Nanobody substitutions against a Thermaceae nucleotidyl transferase domain protein

The site poses a problem of mixed chemistry: leucine, methionine and proline side chains lie among polar and charged groups, spread over helices and loops. A binder has to cover the nonpolar surface while compensating any polar group that it cuts off from water. The target is a polymerase nucleotidyl transferase domain-containing protein from Thermaceae, possibly a single domain of it, and the binder is a nanobody (VHH).

Target sequence: MGGRGDLQELRALLAEAPLPLTRVLLFGSRARGEALEESDWDLLVVSPAFRGMDYLSRVQLLQGCLPLRNVDYVALTPEEWEVRKGEIGLVGEAAREGLVLLDKGMPAG

Starting nanobody: QVQLVESGGGVVQPGRSLRLSCAASGFNSELSVMGWYRQAPGKQRELVASIFVLKDLPNYADSVKGRFTISRDNSKNTMYLQMNSLKPEDTAVYYCAKIEVNYYGSIHYWGQGTQVTVSS

Predicted starting complex, target first:
């Protein structure tokens, strides 16, 4: 993937994912426009499917369900996202500086 | 609806092996993660190994990596945990679990557990 057409393709792939995605952020060098052609994509993915699921299984699920290569995932439940989006560190930086690829929000109760 | 039945637990000496089986029955989805969890007395339940069913992709806790192997037999809808080089710290009740993904979230199924005791 390269350029703006690749982001549109990525958004389309995420919209068709077979698991419920509530929020996806692109962060890191590709979000800053500093990426080389072969650079990894850094994606922060929020899904209710991850509730009760150990972290490694979450990443395993994403790698199996999304037809993407060279992606580093940060996989959070909606509850973990709400707590961690304000922290200092990688998740907080993604929250402040990330490019929103998908945001379905949570339905009001 | 999904039922999970573990077997293969027992008492063994350190350094020996056991093989656990988890037979799944009822309606099943391949968009799921199956796994083995264990709980020692007074401790929290922890992941041992898991496998993404659709792609047959395994995953392991650091404490068992290189000693345990998770696998599946698709024709029998059965998951296995081969446990080699067992240590006393592996003593626990081992639970089979399946996490099925749907468009609302996930549904978790658990077996009743099988005891593994490693003692000299």

All structures and outcomes here are computed predictions for each variant, and none is measured. Numbering runs sequentially along each chain and follows no antibody scheme.

In the starting model, CDR1 meets target Pro18, Ser57 and Cys65, while CDR2 lies along the helix from target Leu56 to Gly64. CDR3 reaches target Leu19, Leu61 and the stretch from Ala49 to Met53. This design is the first running best.

Trial 1. Pro58Gly and Asn59Arg change neighbouring CDR2 residues. The proline backbone hydrogen-bonds to target Gln60, and the asparagine rests against target Leu56. The pair ranks far worse than the running best and is dropped. No reliable binding pose emerges. A looser backbone or a long cation beside a leucine could be responsible, but the two cannot be separated.

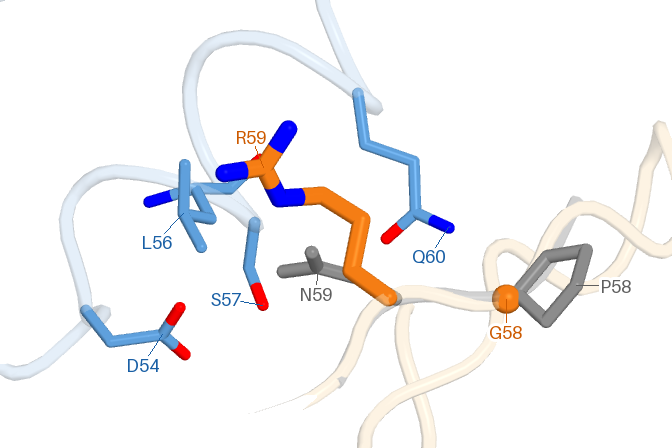
Pro58Gly and Asn59Arg laid onto the earlier pose, with old side chains gray, new ones orange, and target Asp54, Leu56, Ser57 and Gln60 blue. In every panel, a dashed line is a polar contact in that particular model; the text follows the consensus of the predictions, so the two can differ.

Trial 2. Leu57Phe replaces a CDR2 leucine that only grazes target Gln60. It is predicted to be strongly deleterious and is set aside. The variant cannot be placed with confidence. So slight a contact does not explain the loss, though a rigid ring may fit the loop poorly.

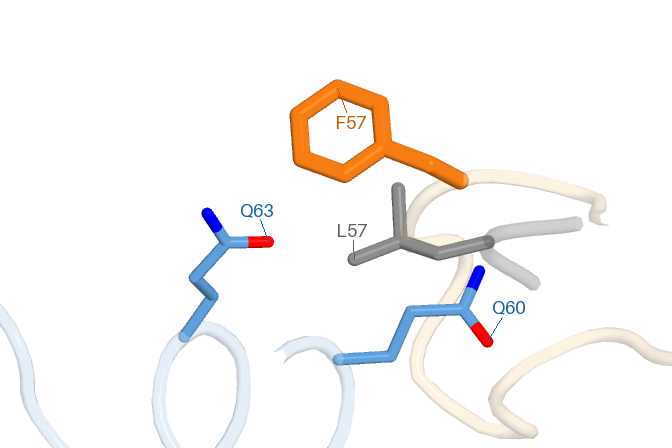
Leu57Phe beside target Gln60 and Gln63.

Trial 3. Leu31His puts a polar ring in CDR1, where the leucine lies against target Pro18 and Cys65. The substitution is predicted to be neutral, and the running best stands. The pose shifts, bringing the histidine against target Met53. Binder Asn59 leaves target Leu56, binder Val101 leaves target Ala49, and binder His108 loses its hydrogen bond to the target Arg51 backbone. The new arrangement apparently offsets these losses.

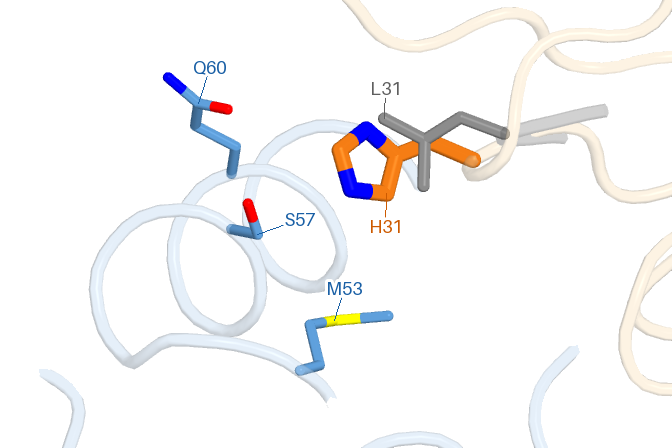
Leu31His with target Met53, Ser57 and Gln60, the old binder laid onto the new pose.

Trial 4. Ser50His alters the CDR2 serine that hydrogen-bonds to target Ser57. The variant ranks far worse and is discarded. It has no dependable pose, perhaps because an imidazole cannot fit where a small hydroxyl approaches the helix.

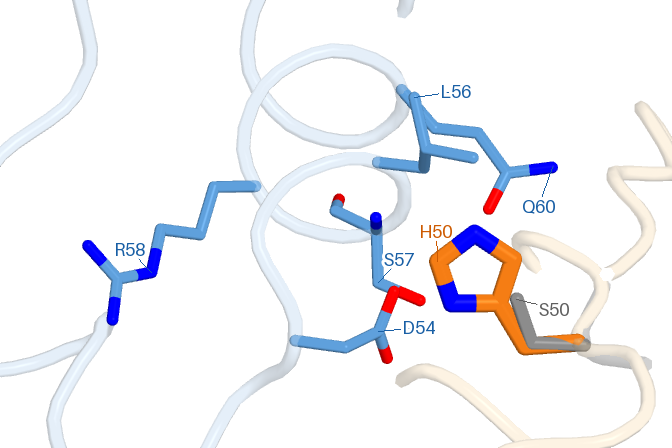
Ser50His laid onto the earlier pose, near target Asp54, Leu56, Ser57, Arg58 and Gln60.

Trial 5. Leu31Ile and Phe52Asp come together. The CDR1 leucine contacts target Pro18 and Cys65, and the CDR2 phenylalanine covers target Gln60, Leu61 and Gly64. The combination is expected to reduce affinity sharply and is not kept. Its placement is uncertain. Burying a carboxylate against a largely nonpolar helix face is a plausible cause, although neither substitution is isolated.

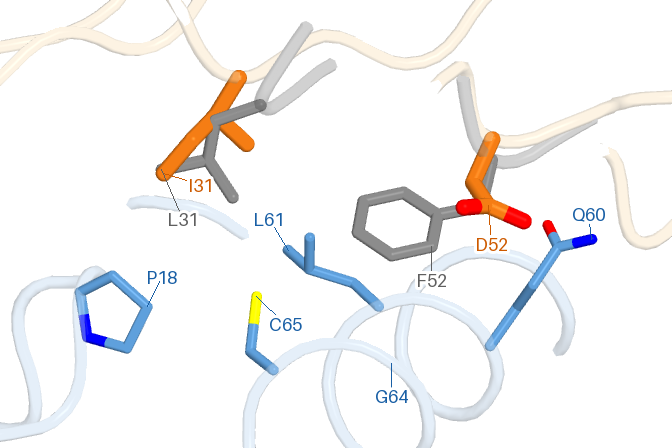
Leu31Ile and Phe52Asp laid onto the earlier pose, with target Pro18, Gln60, Leu61, Gly64 and Cys65.

Trial 6. Val101Arg replaces the CDR3 valine nestled among target Leu19, Ala49 and Leu61. It ranks far worse, so valine stays. No convincing complex is modelled. This hydrophobic patch probably offers neither room for arginine nor a partner for its charge.

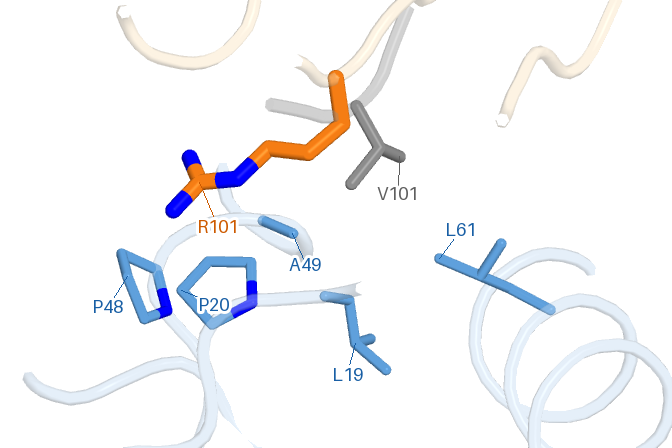
Val101Arg laid onto the earlier pose, among target Leu19, Pro20, Pro48, Ala49 and Leu61.

Trial 7. Ser106Asp changes a CDR3 serine that sits against target Ala49 and hydrogen-bonds to its backbone. The substitution is predicted to be highly deleterious and is rejected. The pose is unresolved. If the serine donates its hydrogen bond to a carbonyl, a charged aspartate could not do the same and would be repelled.

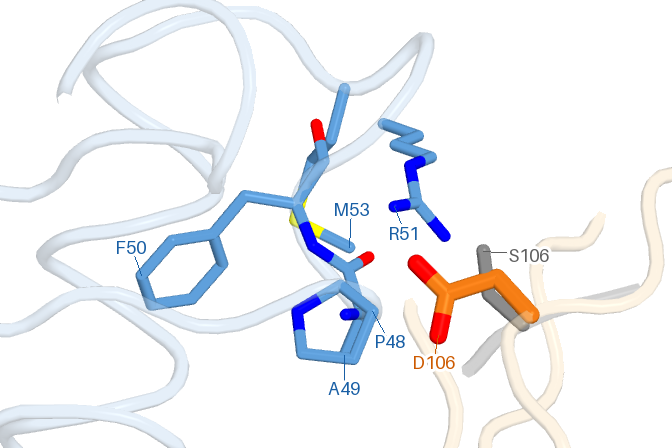
Ser106Asp laid onto the earlier pose, near target Pro48, Ala49, Phe50, Arg51 and Met53.

Trial 8. Phe52Thr acts alone on the CDR2 ring that covers target Gln60, Leu61 and Gly64. A large drop in affinity is predicted, and the running best is unchanged. No trustworthy pose remains. Threonine is probably too short and polar to cover this part of the helix.

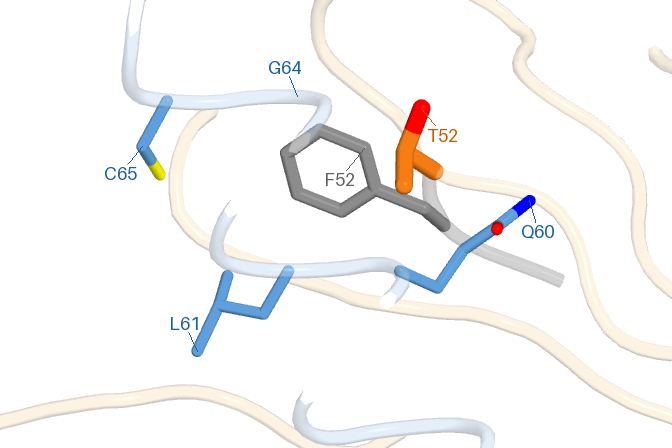
Phe52Thr facing target Gln60, Leu61, Gly64 and Cys65.

Trial 9. His108Asn replaces a CDR3 histidine that hydrogen-bonds to the backbone of target Arg51 and leans on target Gly52. It ranks far worse and is dropped. The variant finds no clear position on the target. Asparagine can also form hydrogen bonds, so the reach and flat surface of the ring may be what this loop needs.

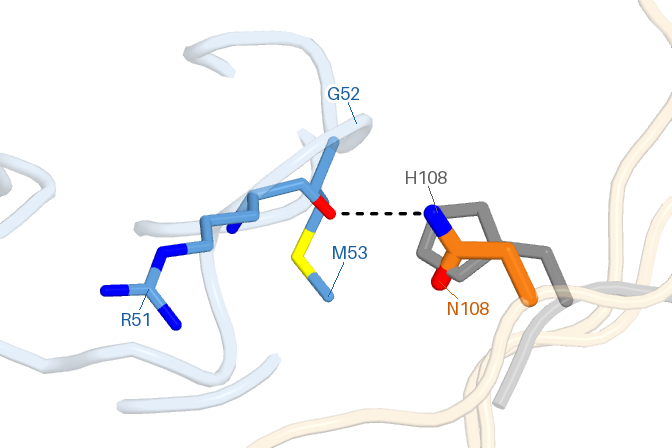
His108Asn beside target Arg51, Gly52 and Met53.

Trial 10. Tyr103Pro exchanges a CDR3 tyrosine that just brushes target Pro20. It is predicted to be beneficial and gives the new running best. The proline touches target Pro20 just as lightly, but binder Ser50 gains a hydrogen bond to target Gln60, and binder Phe52 now reaches target Cys65. Because proline restricts the backbone, it may act indirectly, shaping CDR3 so that the nanobody seats better.

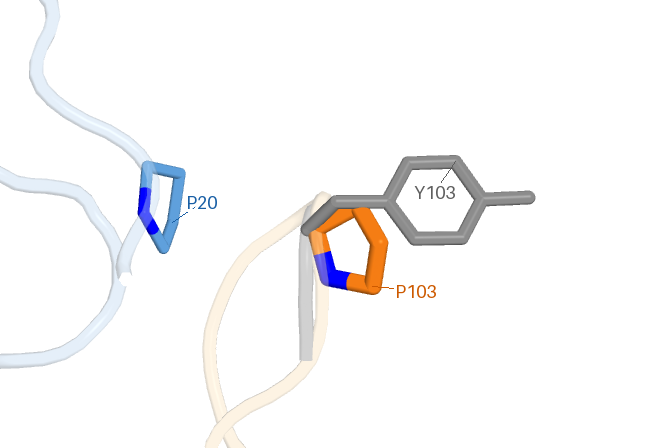
Tyr103Pro next to target Pro20.

Trial 11. Val33His changes a CDR1 valine that now only skims target Ser57 and Gln60. The variant ranks far below the running best and is set aside. It yields no reliable pose, and a stiff polar ring may be a poor match for the space over the helix.

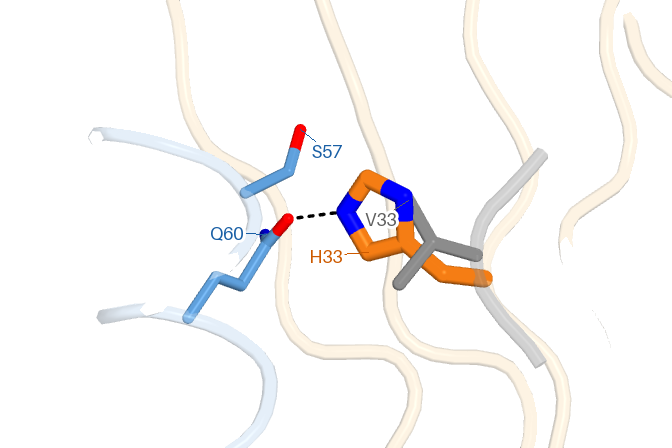
Val33His near target Ser57 and Gln60.

Trial 12. Phe52Leu and Val101Ile are made together. The CDR2 phenylalanine contacts target Gln60, Leu61, Gly64 and Cys65, and the CDR3 valine contacts target Leu19, Ala49 and Leu61. The pair is expected to enhance affinity, and both are carried forward with Tyr103Pro. The isoleucine keeps the valine's partners, while the leucine retains target Gln60 and Gly64. Binder Leu31 gains contact with target Leu61 and Cys65, and binder Asn59 with target Gln60. Isoleucine may fill its patch more fully, or leucine may let neighbours settle closer, but neither can be credited alone.

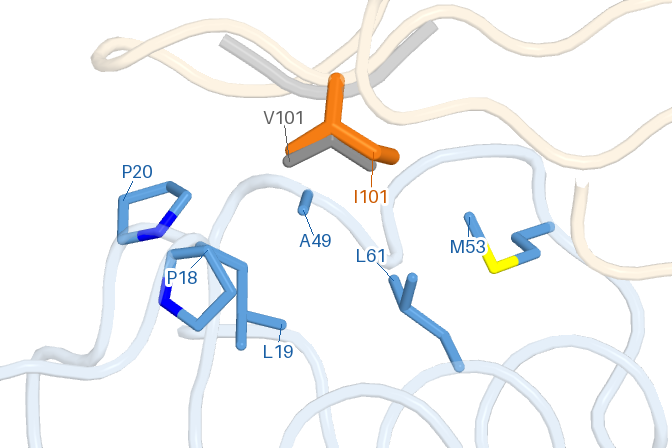
Val101Ile among target Pro18, Leu19, Pro20, Ala49, Met53 and Leu61.

Trial 13. Ile51Leu moves the branch point of a CDR2 residue in marginal contact with target Gln60. It ranks about level with the running best and is not adopted. The leucine is equally peripheral, and binder Asn59 loses its contact with target Gln60, which suggests that this contact matters little.

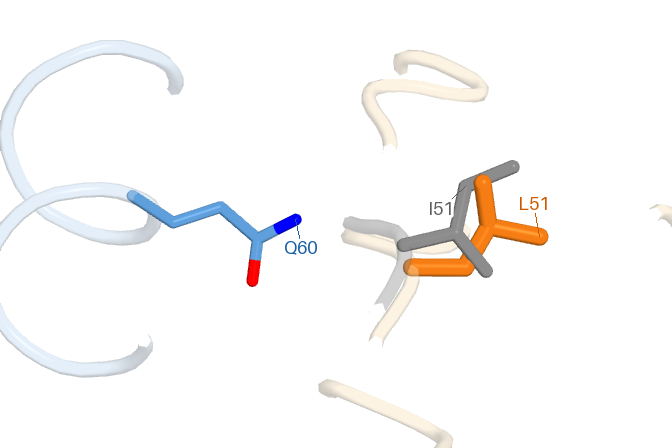
Ile51Leu near target Gln60.

Trial 14. Ser50His returns in the updated design, where the serine hydrogen-bonds to target Gln60 through backbone and side-chain groups. It is predicted to be severely deleterious, and serine is retained. Once more no credible pose appears. The same result in two backgrounds supports a need for a small polar residue here.

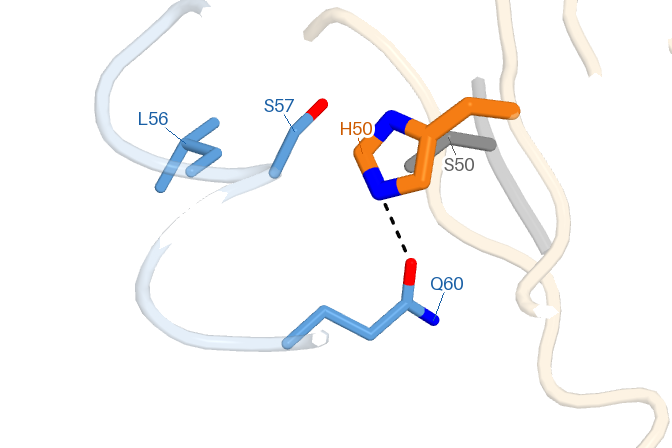
Ser50His beside target Leu56, Ser57 and Gln60.

Trial 15. Leu31Trp and Val33Pro both fall in CDR1. The leucine lies against target Pro18, Leu61 and Cys65, while the valine scarcely reaches target Ser57, Gln60 and Leu61. The pair ranks far worse and is discarded. The binding geometry is uncertain. The indole could crowd the surface, or proline could distort the strand leaving CDR1, and this trial cannot distinguish them.

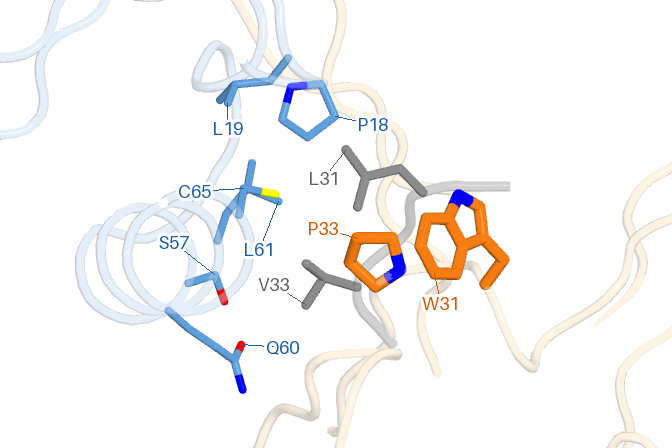
Leu31Trp and Val33Pro laid onto the earlier pose, with target Pro18, Leu19, Ser57, Gln60, Leu61 and Cys65.

Trial 16. Val33Leu lengthens that same CDR1 side chain, in light contact with target Ser57, Gln60 and Leu61. It ranks better and becomes part of the running best. The leucine settles against target Met53, Ser57 and Gln60, although binder Leu52 gives up target Gln60. A longer, flexible aliphatic chain seems to close a gap that valine leaves open, without the polarity or rigid shape of histidine.

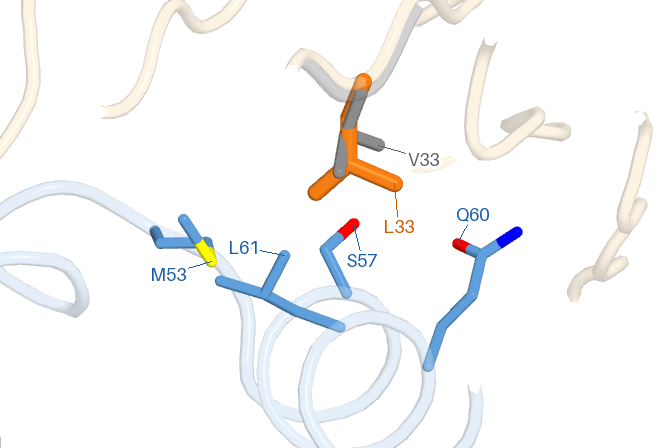
Val33Leu with target Met53, Ser57, Gln60 and Leu61.

Trial 17. Ser106Thr adds a methyl group to the CDR3 serine that touches target Ala49 and hydrogen-bonds to its backbone. It is expected to reduce affinity greatly and is not kept. Threonine still touches the alanine but loses the hydrogen bond, while binder Asn59 gains one to the target Leu56 backbone. The methyl probably turns the hydroxyl away from its partner. Together with Ser106Asp, this points to a precisely placed donor.

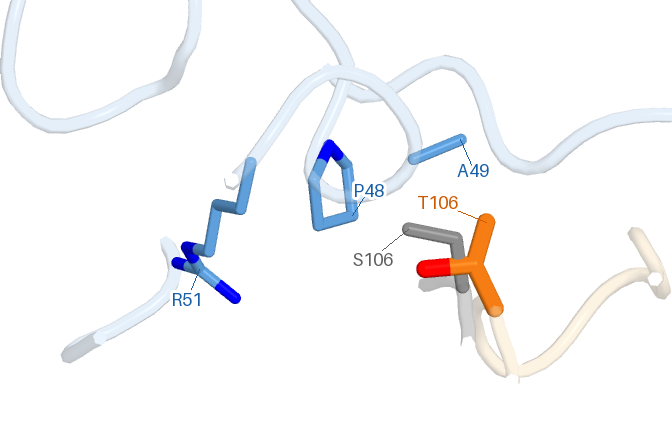
Ser106Thr beside target Pro48, Ala49 and Arg51.

Trial 18. Leu57Ala shortens a CDR2 residue whose backbone now hydrogen-bonds to target Gln60. The change is predicted to be neutral, so leucine remains. Alanine preserves the bond, as suits a main-chain interaction. The side chain appears to add little, although the phenylalanine result suggests limits on its size or shape.

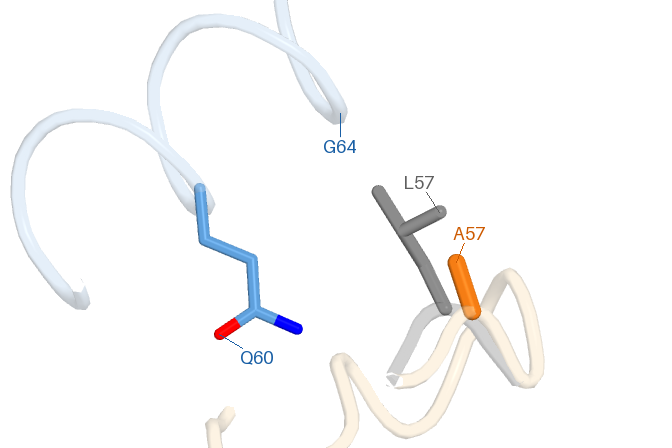
Leu57Ala near target Gln60 and Gly64.

Trial 19. Pro58Val replaces the CDR2 proline, by now in only glancing contact with target Gln60. It ranks about the same and is not carried forward. Valine is similarly remote, while binder Leu52 gains contact with target Leu61, and binder Leu57 with target Gln60 and Gln63. These additions bring no predicted benefit, and the proline ring appears dispensable in this background.

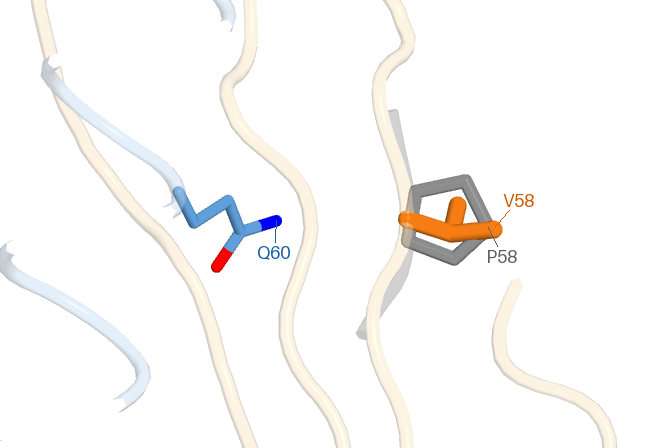
Pro58Val near target Gln60.

The overall best is the design from trial 16, which carries Val33Leu, Phe52Leu, Val101Ile and Tyr103Pro. It ranks far better than the starting nanobody, and its interface is predicted with confidence.

Final nanobody: QVQLVESGGGVVQPGRSLRLSCAASGFNSELSLMGWYRQAPGKQRELVASILVLKDLPNYADSVKGRFTISRDNSKNTMYLQMNSLKPEDTAVYYCAKIEINPYGSIHYWGQGTQVTVSS

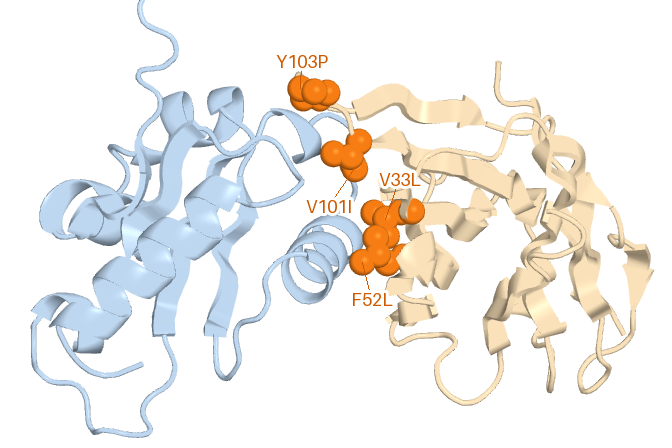
The whole final complex, with the target pale blue, the binder pale orange and the side chains that differ from the start as orange spheres.

The predictions favor medium-sized aliphatic side chains over the nonpolar parts of this site. Binder Leu33 spans target Met53, Ser57 and Gln60, and binder Ile101 sits among target Leu19, Ala49 and Leu61. Binder position 52 suits leucine or phenylalanine over target Gly64. Binder Leu31 covers target Pro18, Leu61 and Cys65, though histidine is tolerated there with a shifted pose. At the edge of the interface, proline is preferred to tyrosine at binder position 103, probably for loop shape.

Around this core, the predictions favor closely fitted polar groups: binder Ser50 for target Gln60, and binder Ser106 and His108 for the backbones of target Ala49 and Arg51. Binder Tyr37 hydrogen-bonds to target Asp54, binder Leu47 meets target Asp54 and Leu56, and binder Ile99 meets target Met53, but their preferences are untested. Binder positions 51, 57 and 58 accept the aliphatic replacements tried, without gain. The binder changes to avoid, by these predictions, are arginine at 101, short polar residues at 52, histidine at 33 or 50, phenylalanine at 57, aspartate at 106, and even such mild exchanges as threonine at 106 or asparagine at 108.